A helical binder that settles against a small protein faces a chemical trade: it can cover greasy side chains, but any backbone or charged group it buries must give up water. The site here posed that problem, with hydrophobic residues on strands bordered by polar loops and a short helix. The target was a MoaD/ThiS family protein from a Nitrospinota bacterium, and the binder was an 80-residue minibinder.

Target sequence: MRIILLPKGEEQEFSGRRRVAEVLKALDILPETVLVVKDNTLVTADEMVEADAVLRIIPVISGGHSGEMYQVS

Starting binder: NNEEEERIRLRRMKKRVIKRFVQEADRLASKIPESEEAEEITSLFDQAVSKLEKADSERKAMKYVMNLRQLLALLRQLAQ

All structures and verdicts on binding came from computed predictions of the interface, not from experiments.

## Round 1: position 47

With aspartate in place of Gln47, on the binder's second helix, the predicted effect was strongly negative. Glutamine had hydrogen-bonded to the backbone of target Asn40 and Leu42. Aspartate kept the Leu42 bond but lost Asn40, probably because it is shorter and its carboxylate cannot donate hydrogen bonds. The starting design stayed.

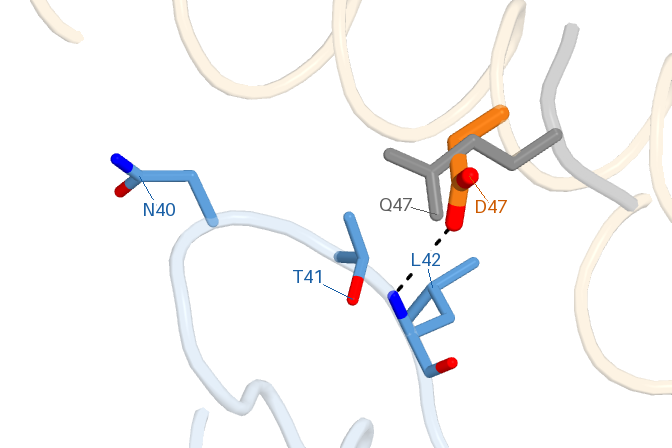
Aspartate in place of Gln47 beside target Asn40, Thr41 and Leu42, with the old side chain gray, the new one orange and the target blue. Throughout, dashed lines are the polar contacts of just the one model drawn; the description keeps to bonds found in a majority of the models.

## Round 2: positions 63 and 70

Phenylalanine in place of Lys63 and glutamate in place of Gln70, both on the third helix, gave an expected weaker binder. The ring lay against target Thr44 and Asp46 but forfeited lysine's salt bridge to Asp46. Glutamate moved a backbone hydrogen bond from target Glu32 to Val34 and brought charge beside hydrophobic Leu35 and Val60. Either could have been costly, and neither was kept.

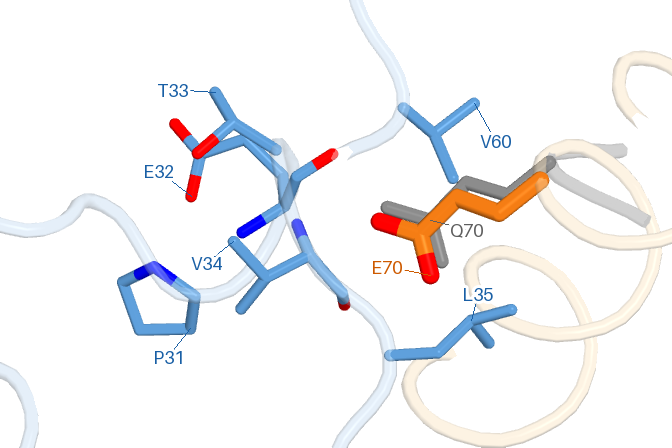
Glutamate in place of Gln70, near target Glu32, Val34, Leu35 and Val60.

## Round 3: positions 53 and 60

For arginine in place of Glu53 and alanine in place of Lys60, the predicted effect was positive. Neither binder position held a lasting contact with the target before or after, so the contacts did not explain the gain. Both changes entered the best design so far.

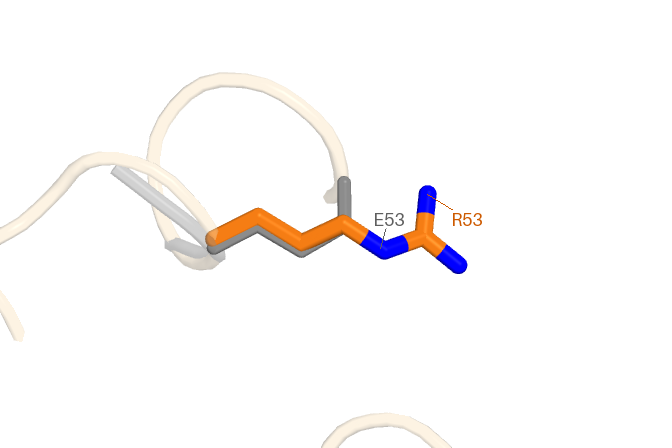
Arginine in place of Glu53, with no target residue close enough to draw.

## Round 4: position 71

Methionine in place of Leu71, on the third helix, was expected to make a much weaker binder. Both side chains touched target Leu35, although binder Asn67 lost its contact there. Branched leucine may have fitted better than flexible methionine, and it was retained.

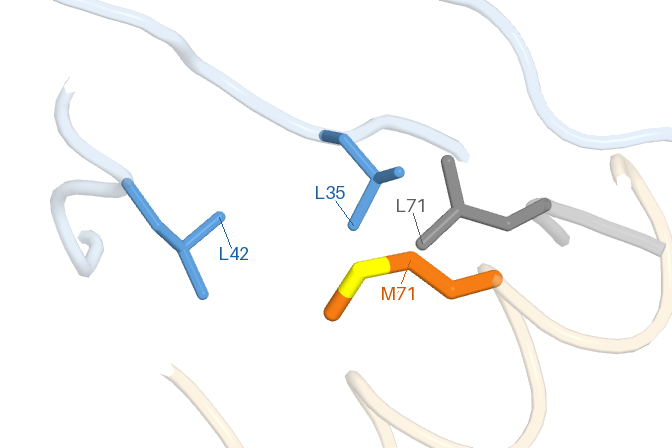
Methionine in place of Leu71, near target Leu35 and Leu42.

## Round 5: positions 20 and 74

Glutamine in place of Arg20 and phenylalanine in place of Leu74 had a negative predicted effect. Position 20, on the first helix, remained clear of the target. Leucine had met target Val60, while the ring also reached Leu35, Ile58 and Ile61. Broader contact evidently did not guarantee a better fit, and the pair was dropped.

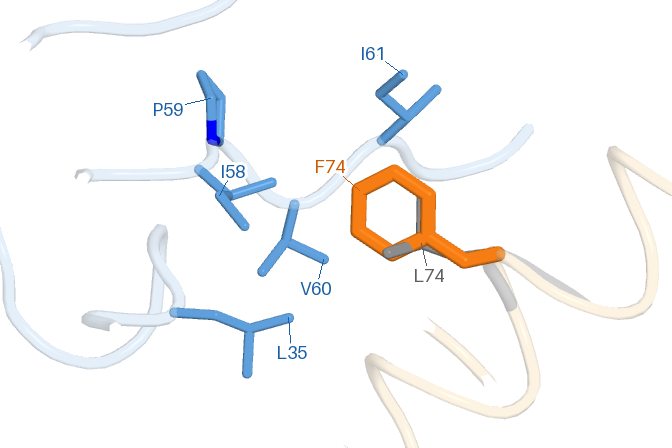
Phenylalanine in place of Leu74, near target Leu35, Ile58, Val60 and Ile61.

## Round 6: positions 65 and 77

Isoleucine in place of Val65 and arginine in place of Gln77 left predicted binding about the same. Neither original residue, both on the third helix, had engaged the target. Isoleucine did not either, and arginine only grazed target Ile61. Neither was adopted here.

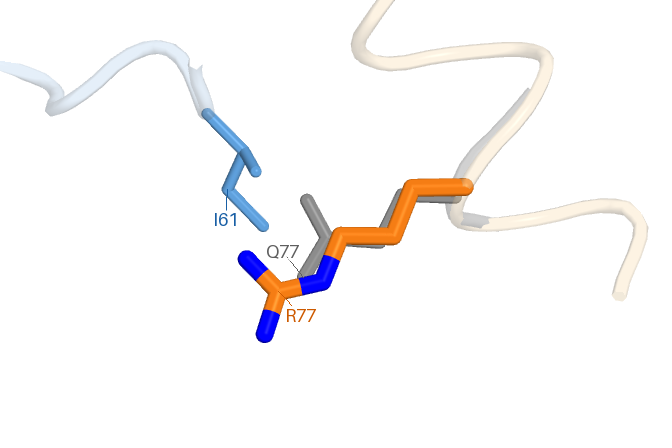
Arginine in place of Gln77, near target Ile61.

## Round 7: positions 47 and 69

The predicted effect of histidine in place of Gln47 and methionine in place of Arg69 was sharply negative. The variant could not be placed reliably on the target, so its contacts were unknown. Since binder Arg69 had made no regular contact, losing glutamine's backbone bonds was the likelier cause. Both changes were discarded.

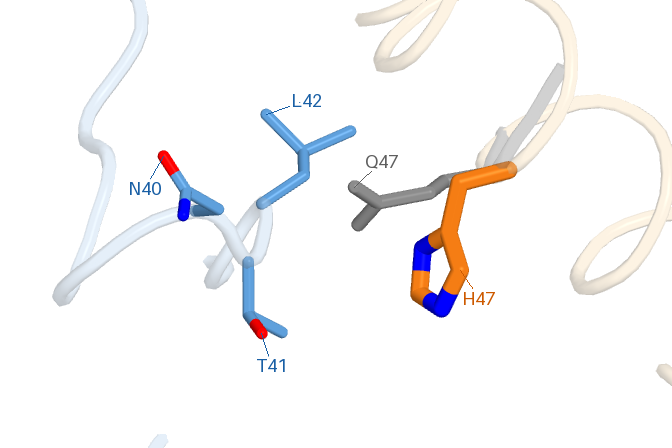
Histidine in place of Gln47, laid onto the earlier pose beside target Asn40, Thr41 and Leu42.

## Round 8: positions 20 and 66

With glutamate in place of Arg20 and leucine in place of Met66, the predicted effect was neutral. Position 20 again lay off the interface, and leucine rested against target Glu32 as methionine had, one nonpolar chain standing in for another. The best design so far stood.

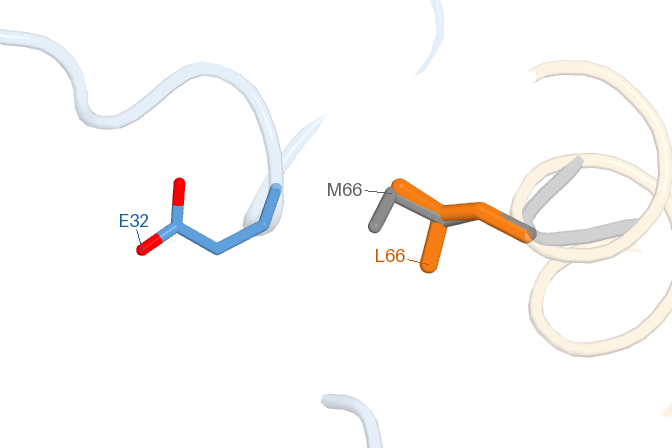
Leucine in place of Met66, beside target Glu32.

## Round 9: position 76

Isoleucine in place of Arg76 was expected to bind about equally well. Neither side chain at this third-helix position held onto the target, so the added hydrophobic surface apparently had nothing to cover. Arginine remained.

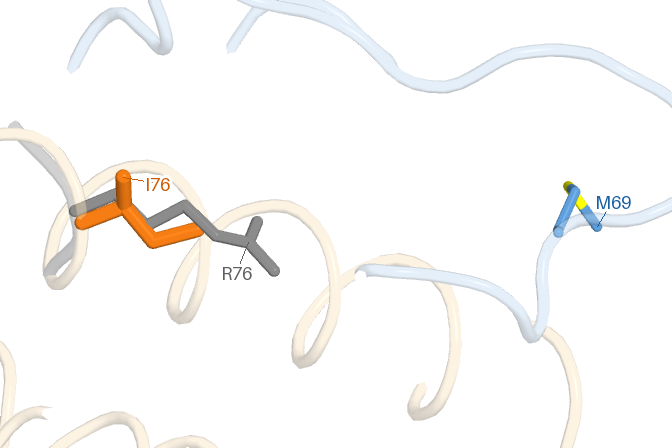
Isoleucine in place of Arg76, with target Met69 nearby.

## Round 10: position 70

A stronger binder was expected with leucine in place of Gln70. The hydrogen bond to the backbone of target Glu32 disappeared, the binder shifted, and leucine nestled against target Val34, Leu35 and Val60. Covering this greasy patch was probably worth more than the polar bond. The change was carried forward.

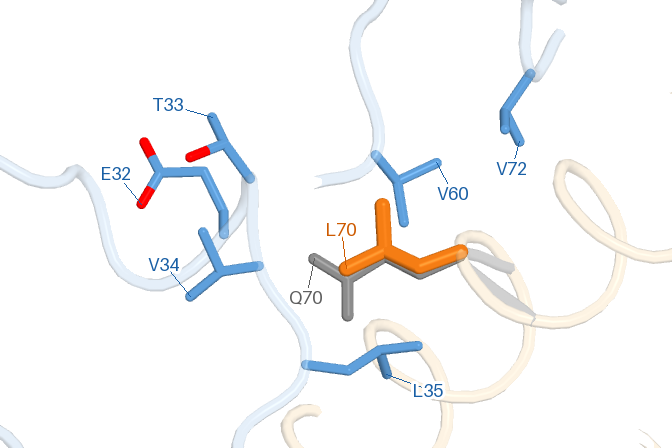
Leucine in place of Gln70, near target Glu32, Val34, Leu35 and Val60.

## Round 11: position 67

Alanine in place of Asn67, on the third helix, had little predicted effect. Asparagine had leaned on target Leu35 and Leu42, which alanine only brushed, suggesting that those contacts contributed little. Asparagine nevertheless stayed.

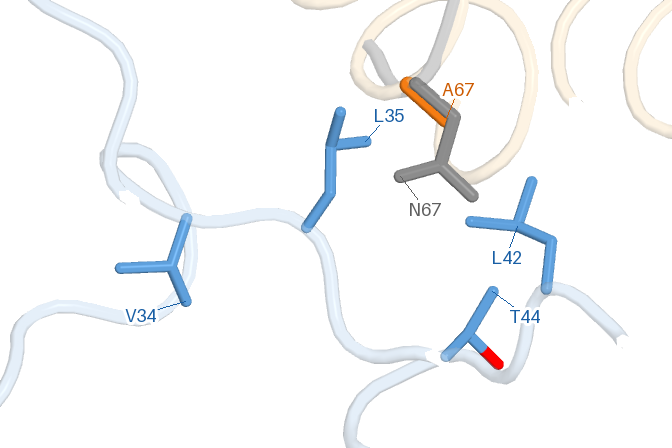
Alanine in place of Asn67, near target Leu35 and Leu42.

## Round 12: positions 40 and 47

Glutamine in place of Glu40 and valine in place of Gln47 produced an expected far weaker binder. Neutralizing position 40 removed the salt bridge to target Arg56. Valine, whose side chain cannot hydrogen-bond, merely skimmed target Thr41 and Leu42, and the binder moved. The cost could not be divided between these second-helix changes, and both were dropped.

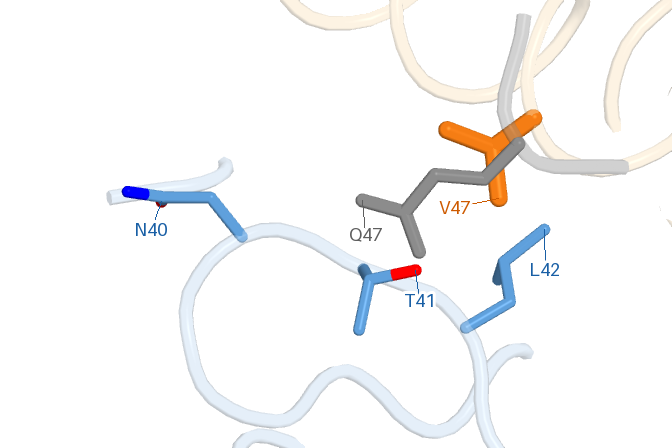
Valine in place of Gln47, beside target Asn40, Thr41 and Leu42.

## Round 13: positions 47 and 73

For leucine in place of Gln47 and valine in place of Ala73, the predicted effect was negative. Leucine touched target Thr41 but gave up the backbone bonds. Valine met target Val60 more fully than alanine had, and binder Leu70 reached Ile61. The extra packing apparently could not repay the polar loss, and neither change was kept.

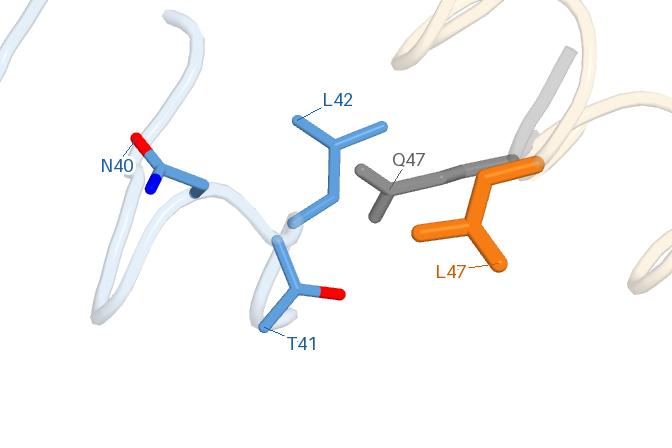
Leucine in place of Gln47, beside target Asn40, Thr41 and Leu42.

## Round 14: position 77

Arginine in place of Gln77, this time alone, had a positive predicted effect. Where glutamine had made no lasting contact, arginine lay along target Val60 and hydrogen-bonded to its backbone, while binder Leu70 gained contact with target Thr33 and Ile61. The contrast with round 6 may have reflected the pose adopted with Leu70, or the absence of Ile65. Arginine joined the best design so far.

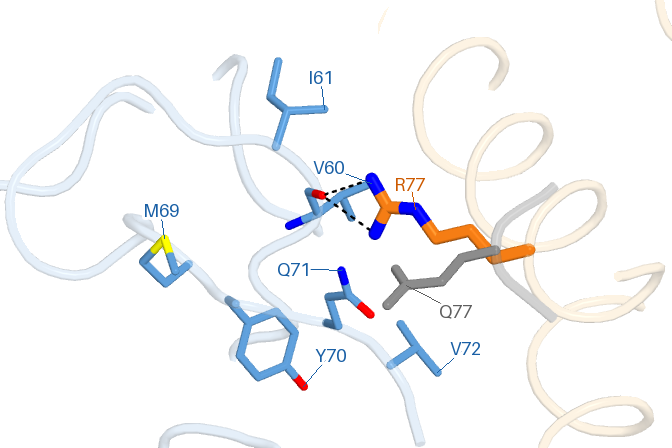
Arginine in place of Gln77, near target Val60 and Ile61.

## Round 15: positions 48 and 70

Glycine in place of Ala48 and phenylalanine in place of Leu70 were expected to make a much weaker binder. Glycine, like alanine, scarcely met target Leu42, though it can loosen a helix. The ring kept target Leu35 and Val60 but traded Thr33, Val34 and Ile61 for Ile58 and Met69. The binder shifted, its Leu74 left target Val60, and its Arg77 lost the backbone bond. The ring may have been too bulky, and both changes were rejected.

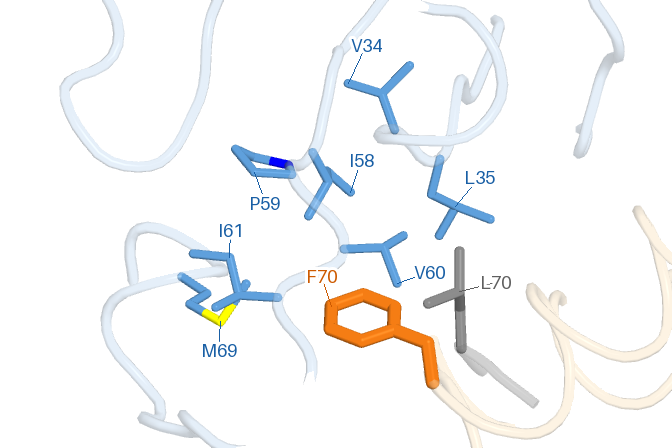
Phenylalanine in place of Leu70, near target Leu35, Ile58, Val60 and Met69.

## Round 16: positions 37 and 67

With leucine in place of Glu37 and threonine in place of Asn67, the predicted effect was negative. Position 37, on the second helix, lost target Val72. Threonine kept target Leu42 but lost Leu35, and binder Leu70 lost Thr33. Since alanine had been tolerated at 67, the cause may have been position 37 or threonine's branched shape. Neither was retained.

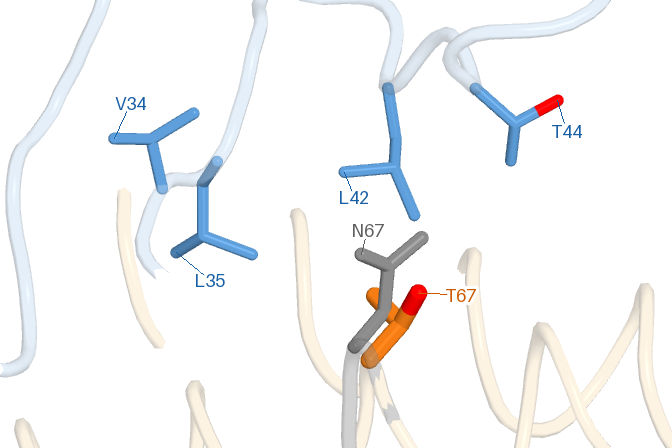
Threonine in place of Asn67, near target Leu35 and Leu42.

## What the target wanted

The best design overall came from round 14 and carried Arg53, Ala60, Leu70 and Arg77. It had a confidently modelled interface and was expected to be a far stronger binder than the start.

Final binder: NNEEEERIRLRRMKKRVIKRFVQEADRLASKIPESEEAEEITSLFDQAVSKLRKADSERAAMKYVMNLRLLLALLRRLAQ

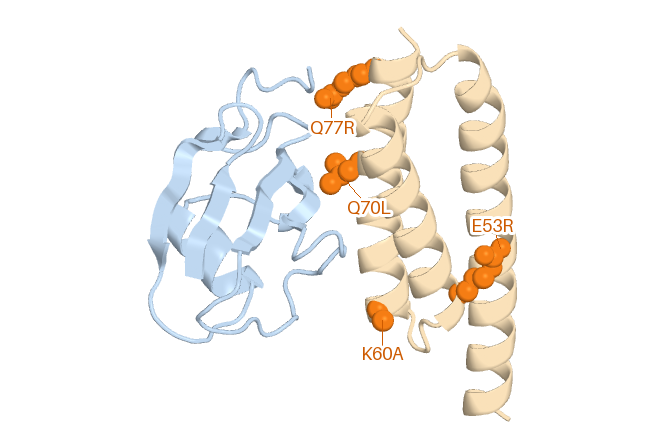
The final complex, with the target pale blue, the binder pale orange and side chains that differ from the start as orange spheres.

The predictions favored leucine at binder positions 70 and 71, over the hydrophobic patch around target Leu35, and arginine at 77 reaching the Val60 backbone. They favored glutamine at 47, bonded to the backbone of target Asn40 and Leu42, since every variant replacing it fared worse. Binder Leu44 covered target Val37 and Leu42, and salt bridges joined binder Glu40 to target Arg56 and binder Lys63 to target Asp46, though none of these was tested alone. Positions 66, 67 and 76 tolerated some change.

The predictions argued against methionine at 71 and, less certainly because other changes came with them, against aromatic rings at 63, 70 or 74, glutamate at 70 and loss of either salt bridge. Overall, they favored branched aliphatic side chains on the greasy patch, with polar partners kept for the surrounding backbone and charges.